The surface we are looking at lies on a DnaA C-terminal domain-containing protein from Rhodospirillales. It is formed by helices and neighboring loops, and it mixes leucines and aromatic rings with polar side chains and exposed backbone. The binder that covers it is a nanobody of 123 residues. Nothing here is measured: the structures and the binding outcomes are all predictions.

The target: MSGYEQDRYSSSDGRATVRIGGSTSSAGYAGRAAIVTPERILSVMAEESGISLELLLCARRDRKIARPRQLAMYLMRKLCFELSLAKIGASVGGRDHKTVMHACDLMDYLLTRDRNLQDLQQRVLNRLYGSAQ

The starting nanobody: QVQLVESGGGLVQAGGSLRLSCAASGSIYRIIIMGWYRQAPGKERELVAAITSGGSTKYADSVKGRFTISRDNAKNTVYLQMNSLKPEDTAVYYCNFLGYPSGGGSGVLYHYWGKGTPVTVSS

Backbone model:
Amino acid sequence: MSGYEQDRYSSSDGRATVRIGGSTSSAGYAGRAAIVTPERILSVMAEESGISLELLLCARRDRKIARPRQLAMYLMRKLCFELSLAKIGASVGGRDHKTVMHACDLMDYLLTRDRNLQDLQQRVLNRLYGSAQ
Amino acid sequence: QVQLVESGGGLVQAGGSLRLSCAASGSIYRIIIMGWYRQAPGKERELVAAITSGGSTKYADSVKGRFTISRDNAKNTVYLQMNSLKPEDTAVYYCNFLGYPSGGGSGVLYHYWGKGTPVTVSS
Repeated sequence: MSGYEQDRYSSSDGRATVRIGGSTSSAGYAGRAAIVTPERILSVMAEESGISLELLLCARRDRKIARPRQLAMYLMRKLCFELSLAKIGASVGGRDHKTVMHACDLMDYLLTRDRNLQDLQQRVLNRLYGSAQ
Repeated sequence: QVQLVESGGGLVQAGGSLRLSCAASGSIYRIIIMGWYRQAPGKERELVAAITSGGSTKYADSVKGRFTISRDNAKNTVYLQMNSLKPEDTAVYYCNFLGYPSGGGSGVLYHYWGKGTPVTVSS
């Protein structure tokens, strides 16, 4: 038994169904963990990766564009975890939930062994939350 | 293996106060966010309060002015002071840490969850 668990599509985050109060009211925060937004994550990712926001949102699949995009989706899953996978995909160029799921699985794998992605994640987190003190 | 241990829940009358605490057993390399969530029967889990490694705080609108989140970095412990409790605050309260497992520099971020501590506010 553990208070520790992988952030997957099931269980501890509990609900892919966390309701963000009505669609457009409440300015994007209504009982959700909104320390950062998907838009803020994308903006910082663009700056730190050197891949423009336009490219992050477009359909191109070149690895140099796709990896920062996938890392952004992963961070949304971790930091905005009340959002469904479908909602995360909608925030990233209208992608579907399977694309987000794949990105998260890939990042779980790559972040343990790809130094460039690890460094990018650290730079983004430092911009979002400050350096570890 | 890191485990989060909550304490301080219980039964209290409306208008009363409770102080929740949550500590990690074991080592977490870098904690990014500590927070409290709650889930009432038949409702979705919701954020109550969070505090970042840099000290910034966020509160759900329903608890602003009544609840205060704080932390003790030396002990990897987060607290929730709950004042002026209302029956609608009745829920199971879960602590959550987001961070890296010990021994891993940059790597996979993990959400560590406590098992939850029940809070009942009687009217």

Numbering runs sequentially along each chain, with no antibody scheme. At the outset, the nanobody's CDR3 lies along target K78, Q118 and Q121, while CDR1 and CDR2 meet target Y129 and I35, and the framework rests against target F81. Each step makes a mutation in the template, our best design so far, and is judged against it.

## Step 1: L98A

We begin in CDR3 with L98A. The leucine only grazes target K78 and L79. Yet computed binding goes down sharply, and no reliable pose emerges. Such light contact does not explain the loss; perhaps the leucine supports the base of its own loop. We keep the starting template.

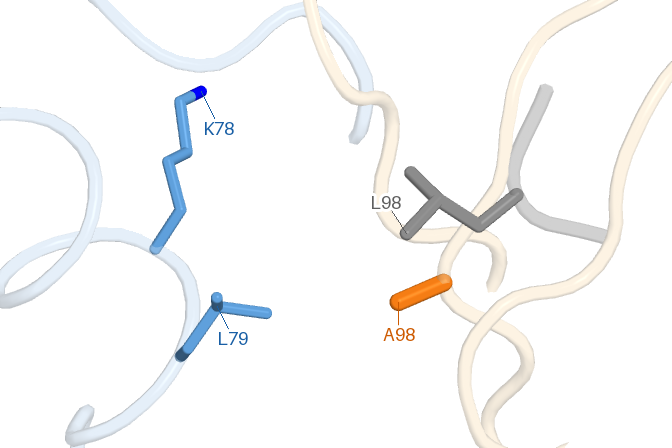
L98A beside target K78 and L79, with the old side chain in gray, the new one in orange and target residues in blue. The close-ups each come from a single predicted structure, whose polar contacts are dashed; the text counts only contacts that most of the models share.

## Step 2: H111V

Further along CDR3, H111 hydrogen-bonds to the backbone of target K78 and lies against K78 and F81. With H111V, the modelled interaction gets much weaker. The binder cannot be placed with confidence, but valine has neither a ring nor a polar group, so it probably fails at both jobs.

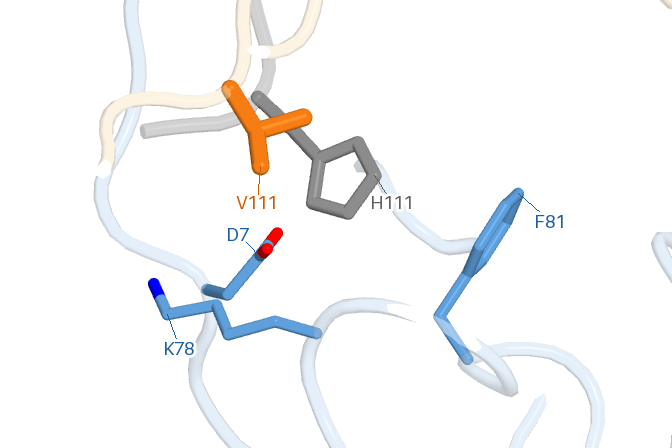
H111V, laid onto the earlier pose, near target D7, K78 and F81.

## Step 3: R30K

In CDR1, R30 hydrogen-bonds to target Q122, N126 and the backbone of G130, and touches A132. R30K leaves predicted affinity about the same. The lysine rests against target Q133 instead, and in the shifted pose binder G107 gains a backbone hydrogen bond with target L111. Either the arginine's bonds matter little or the new contacts compensate. The template keeps R30.

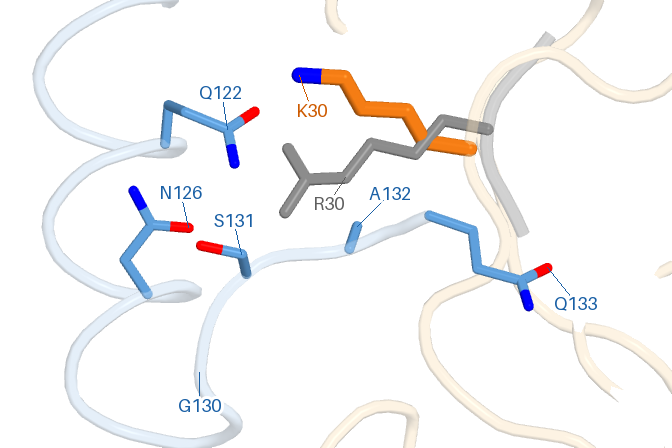
R30K near target Q122, N126, G130, A132 and Q133.

## Step 4: H111Y

What about a different ring at binder position 111? H111Y replaces the histidine that meets target K78 and F81. This mutation is computed to be strongly unfavorable, again without a trustworthy pose. Aromatic character is apparently not enough: tyrosine is longer and puts its polar group in a different place.

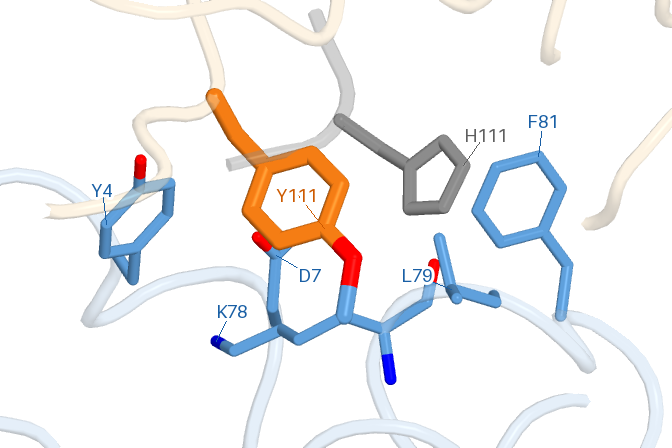
H111Y with target K78, L79 and F81 nearby.

## Step 5: L109N

L109, also in CDR3, hydrogen-bonds through its backbone to target Y74 and K78 and nestles against K78. L109N underperforms badly in silico, and its placement is uncertain. Asparagine could make the same backbone bonds, so the likely loss is the nonpolar side chain, which suits the hydrocarbon stem of a lysine.

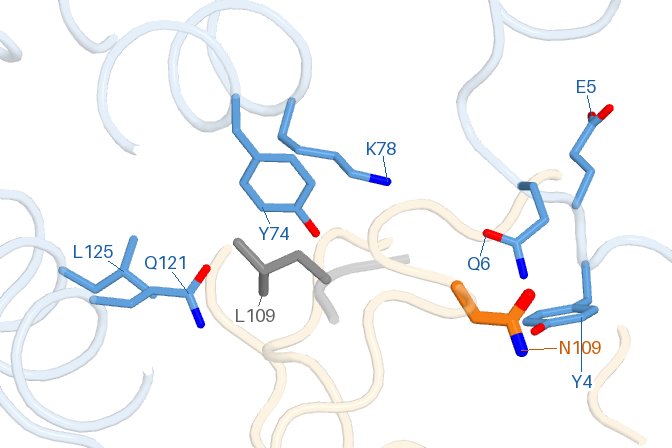
L109N, laid onto the earlier pose, near target Y74, K78, Q121 and L125.

## Step 6: G107E

G107E adds a charged side chain where CDR3 has only a backbone hydrogen bond to target Q121. Predicted affinity decreases. The glutamate just brushes target D108 and T112, the pose shifts, and binder L109 loses its bond to target Y74. The loop may need glycine's small size or flexibility, and an acid near D108 could add repulsion.

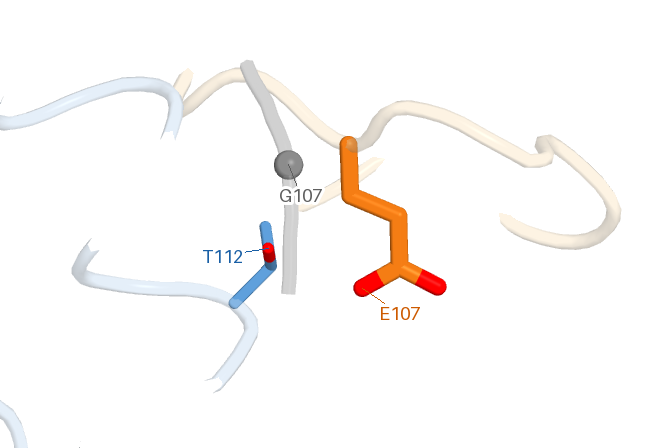
G107E near target T112, with the old binder laid onto the new pose.

## Step 7: S53R

Now to CDR2, where S53 makes only glancing contact with target Y129. With S53R, computed binding goes up. The arginine reaches target A132, and as the pose adjusts, binder G105 and G107 gain backbone hydrogen bonds with target Q118 and L111, respectively. Meanwhile, binder R30 loses its bond to target Q122, and binder Y100 lets go of target L125. The benefit may come from both the longer reach and the reseated CDR3. S53R enters the template.

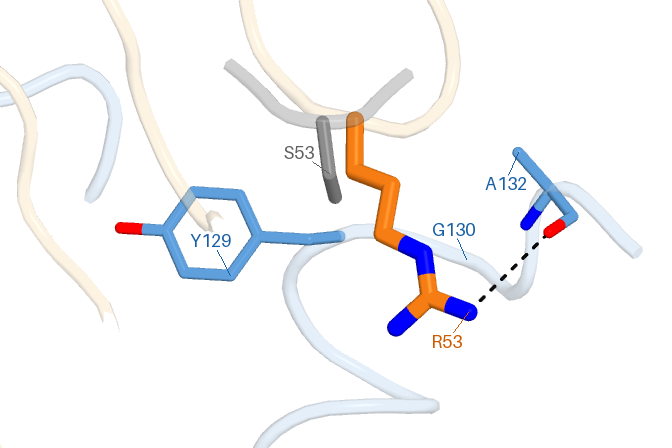
S53R beside target Y129, G130 and A132.

## Step 8: S56R

Nearby in CDR2, S56 has no lasting contact with the target. When we try S56R, the modelled interaction gets weaker. The arginine skims target I35 and L128, and in the shifted pose binder V108 meets target L111. Possibly a bulky charge finds no partner beside these nonpolar residues. The serine stays.

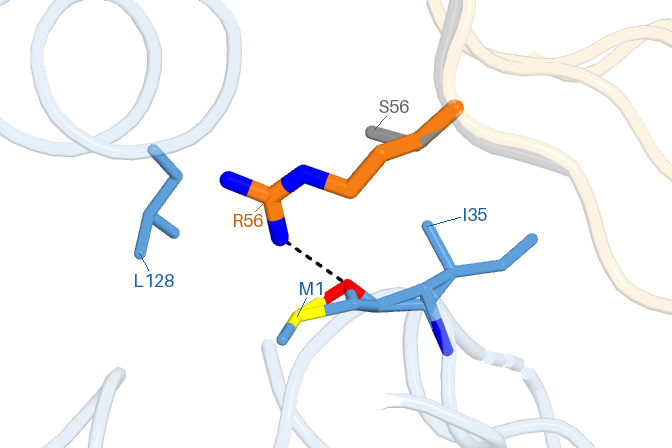
S56R near target I35 and L128, with the old binder laid onto the new pose.

## Step 9: L98V

L98V shortens the CDR3 leucine that lightly touches target K78 and L79. The mutation is computed to be unfavorable. Valine grazes K78 and F81, and the interface rearranges: binder I33 leaves target Y129 for L79 and F81, while binder L47 also meets F81. This suggests that position 98 influences how its neighbors sit.

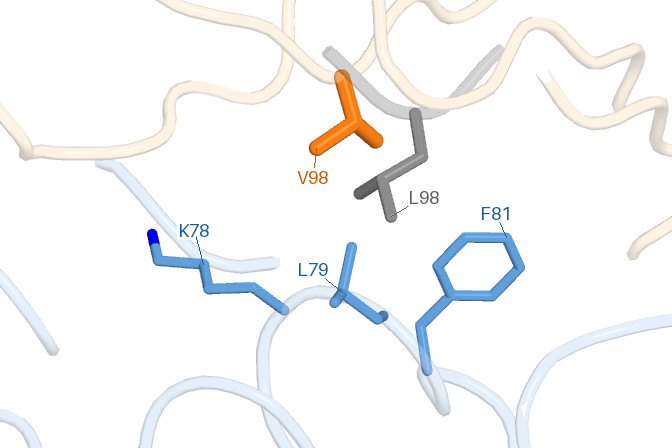
L98V beside target K78, L79 and F81.

## Step 10: K58T

In CDR2, K58 leans on target I35. K58T outperforms the template in silico. The pose shifts and threonine still touches I35, so the contacts alone do not explain the gain. A short, uncharged side chain may simply fit this target loop better. We carry K58T forward alongside S53R.

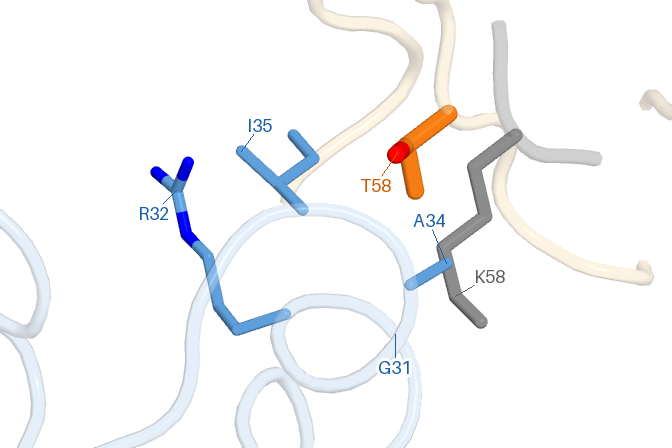
K58T near target R32, A34 and I35.

## Step 11: I32P

I32P alters a CDR1 residue that sits against the ring of target Y129. Computed binding goes down a long way. Proline makes no steady contact, and as the binder moves, its R53 loses hydrogen bonds that it makes in the current template to target N126 and the backbone of G130. Lost nonpolar contact and a constrained backbone could both contribute. We keep isoleucine.

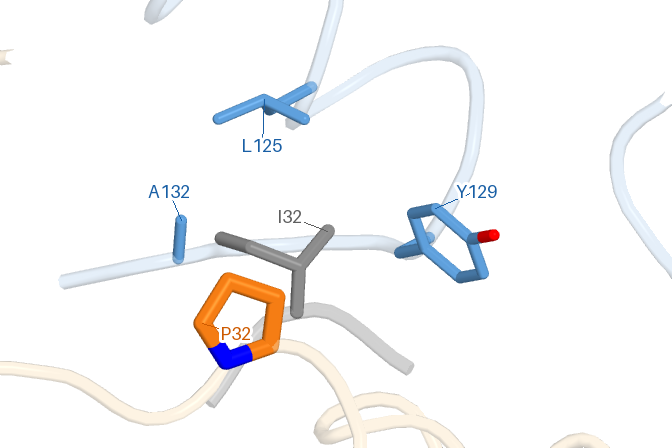
I32P near target L125, Y129 and A132.

## Step 12: S56A

S56A trims the hydroxyl from the CDR2 serine, which still has no consistent target partner. Predicted affinity is essentially unchanged. Alanine touches target R32 and A33, and in the shifted pose binder T58 gains a hydrogen bond to the backbone of target I35. New contacts need not add up to an improvement. Given the arginine result, small size seems to be what matters here, and S56 remains.

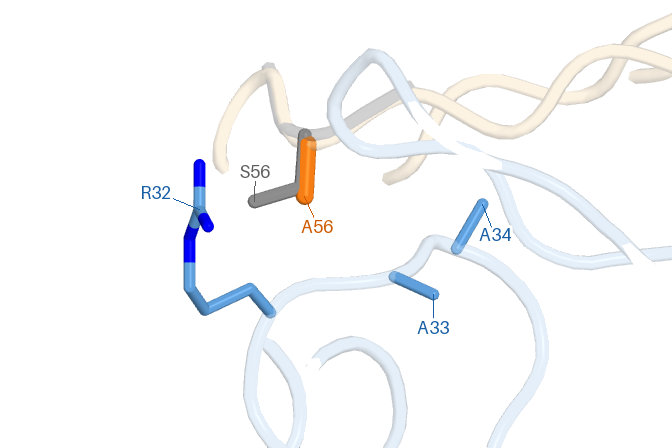
S56A near target R32, A33 and A34, with the old binder laid onto the new pose.

## Step 13: L98F

With L98F, a ring replaces the CDR3 leucine at the fringe of target K78 and L79. The modelled interaction gets weaker. Phenylalanine does make fuller contact with both residues, but the pose shifts. Since smaller and larger side chains both fall short, leucine's particular shape probably matters more than how much target it touches.

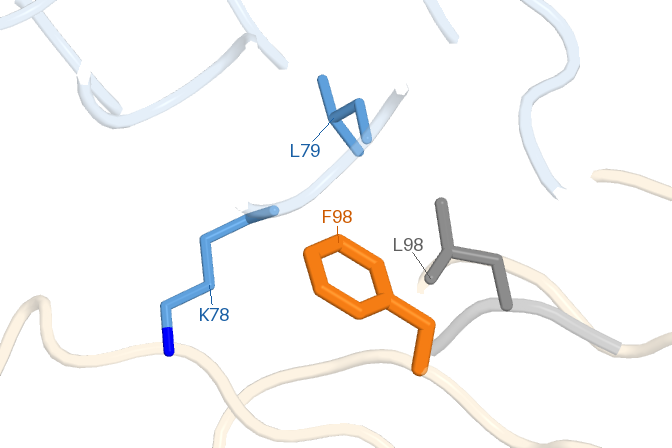
L98F beside target K78 and L79.

## Step 14: G107N

In this template, the backbone of binder G107 hydrogen-bonds to target Q121 and to the backbone of L111. G107N underperforms in silico. Asparagine keeps the Q121 bond, touches L111 and Q118, and bonds to the backbone of Q118, but the L111 bond disappears as the pose shifts. A neutral side chain loses ground just as an acidic one does, which points to a need for glycine itself.

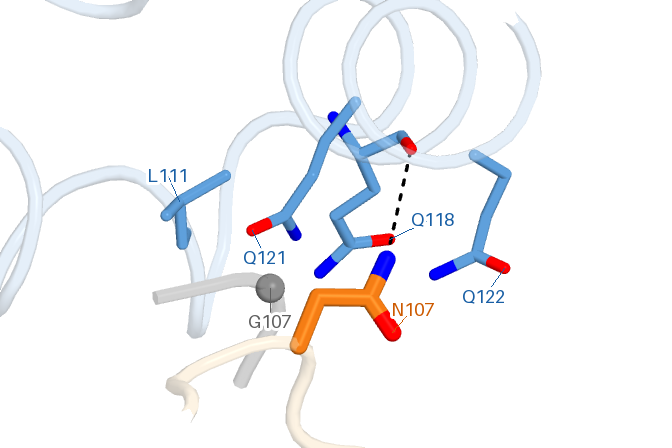
G107N among target L111, Q118, Q121 and Q122.

## Step 15: L109P

L109P changes the CDR3 residue that lies against target K78 and bonds through its backbone to Y74 and K78. Predicted affinity decreases steeply. The binder adopts a different pose, with proline against target L79, L125 and Y129. Proline lacks a backbone NH and restricts the loop, so together with the asparagine result, this suggests a need for both a nonpolar side chain and an ordinary backbone.

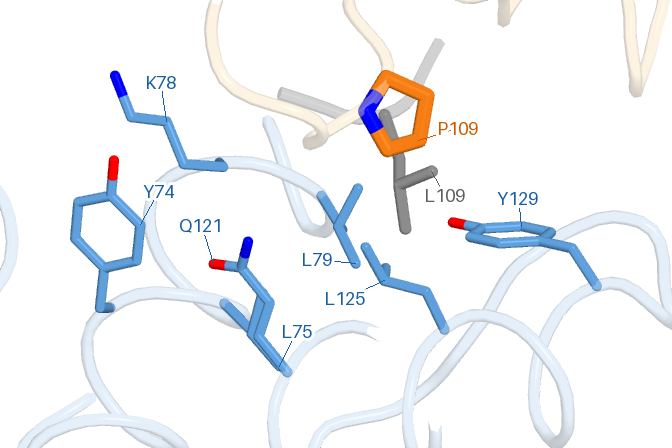
L109P among target Y74, K78, L79, L125 and Y129.

## Step 16: T52S

T52 in CDR2 rests on target Y129, and T52S removes just a methyl group. The mutation is computed to be favorable. Serine touches A34 as well as Y129, and the pose shifts: binder A50 meets target I35, while in the framework Y37 meets target E82 and the backbone of L47 hydrogen-bonds to it. The smaller residue plausibly lets this face settle closer. T52S joins the template.

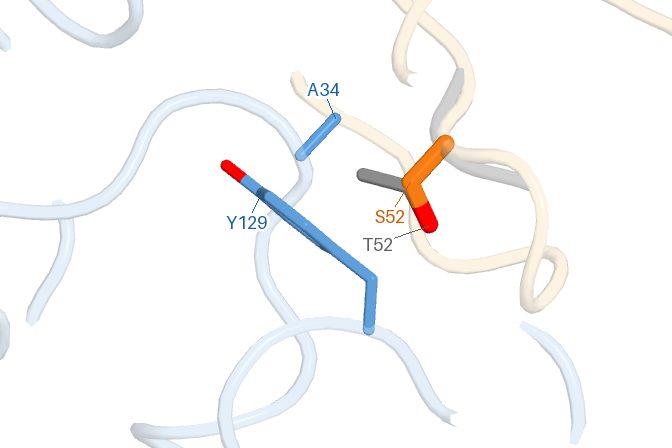
T52S between target A34 and Y129, with the old binder laid onto the new pose.

## Step 17: T58K

T58K restores the original lysine to CDR2. By now, the threonine touches target I35 and hydrogen-bonds to the backbone of A34 and I35. Computed binding goes down markedly. Lysine still touches I35, but those bonds vanish. In the shifted pose, binder I33, L47 and S52 also lose their contacts with target Y129, E82 and A34, respectively. A short hydroxyl-bearing side chain appears to secure this close fit, so T58 stays.

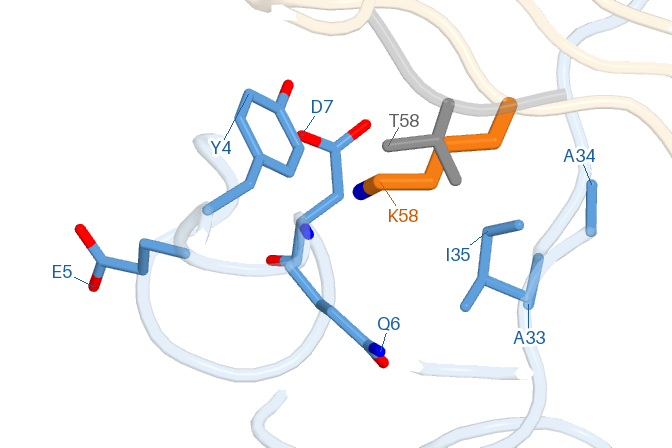
T58K near target A33, A34 and I35.

## What this target wants

The best design combines T52S, S53R and K58T, all in CDR2. It far outperforms the starting nanobody in silico, and its interface is predicted with confidence.

Its sequence: QVQLVESGGGLVQAGGSLRLSCAASGSIYRIIIMGWYRQAPGKERELVAAISRGGSTTYADSVKGRFTISRDNAKNTVYLQMNSLKPEDTAVYYCNFLGYPSGGGSGVLYHYWGKGTPVTVSS

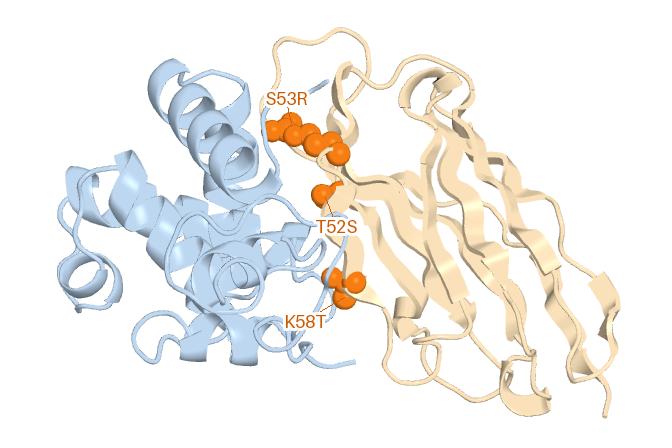
The whole final complex, with the target in pale blue, the binder in pale orange and side chains that differ from the start as orange spheres.

The predictions favor leaving CDR3 as it is: leucine at 98 for shape, glycine at 107 for a close backbone approach to target L111 and Q121, leucine at 109 against target K78, and histidine at 111 to touch target F81 and bond to the backbone of K78. Binder Y100 bonds to target Q121 and Q122, and framework Y37 and W113 cover F81, though no step tests these.

Around target Y129, the predictions favor nonpolar contact from binder I32, with a long, hydrogen-bonding arginine at 53 reaching target N126, G130 and A132. Along target R32 to I35, they favor short side chains: serine at binder 52, serine or alanine at 56, and threonine at 58 to engage the exposed backbone. Binder position 30 accepts arginine or lysine.

What they disfavor is a long, charged side chain at binder 56 or 58, proline at 32 or 109, an added side chain at 107, and trading away the leucines or the histidine of CDR3, even when the replacement touches more of the target.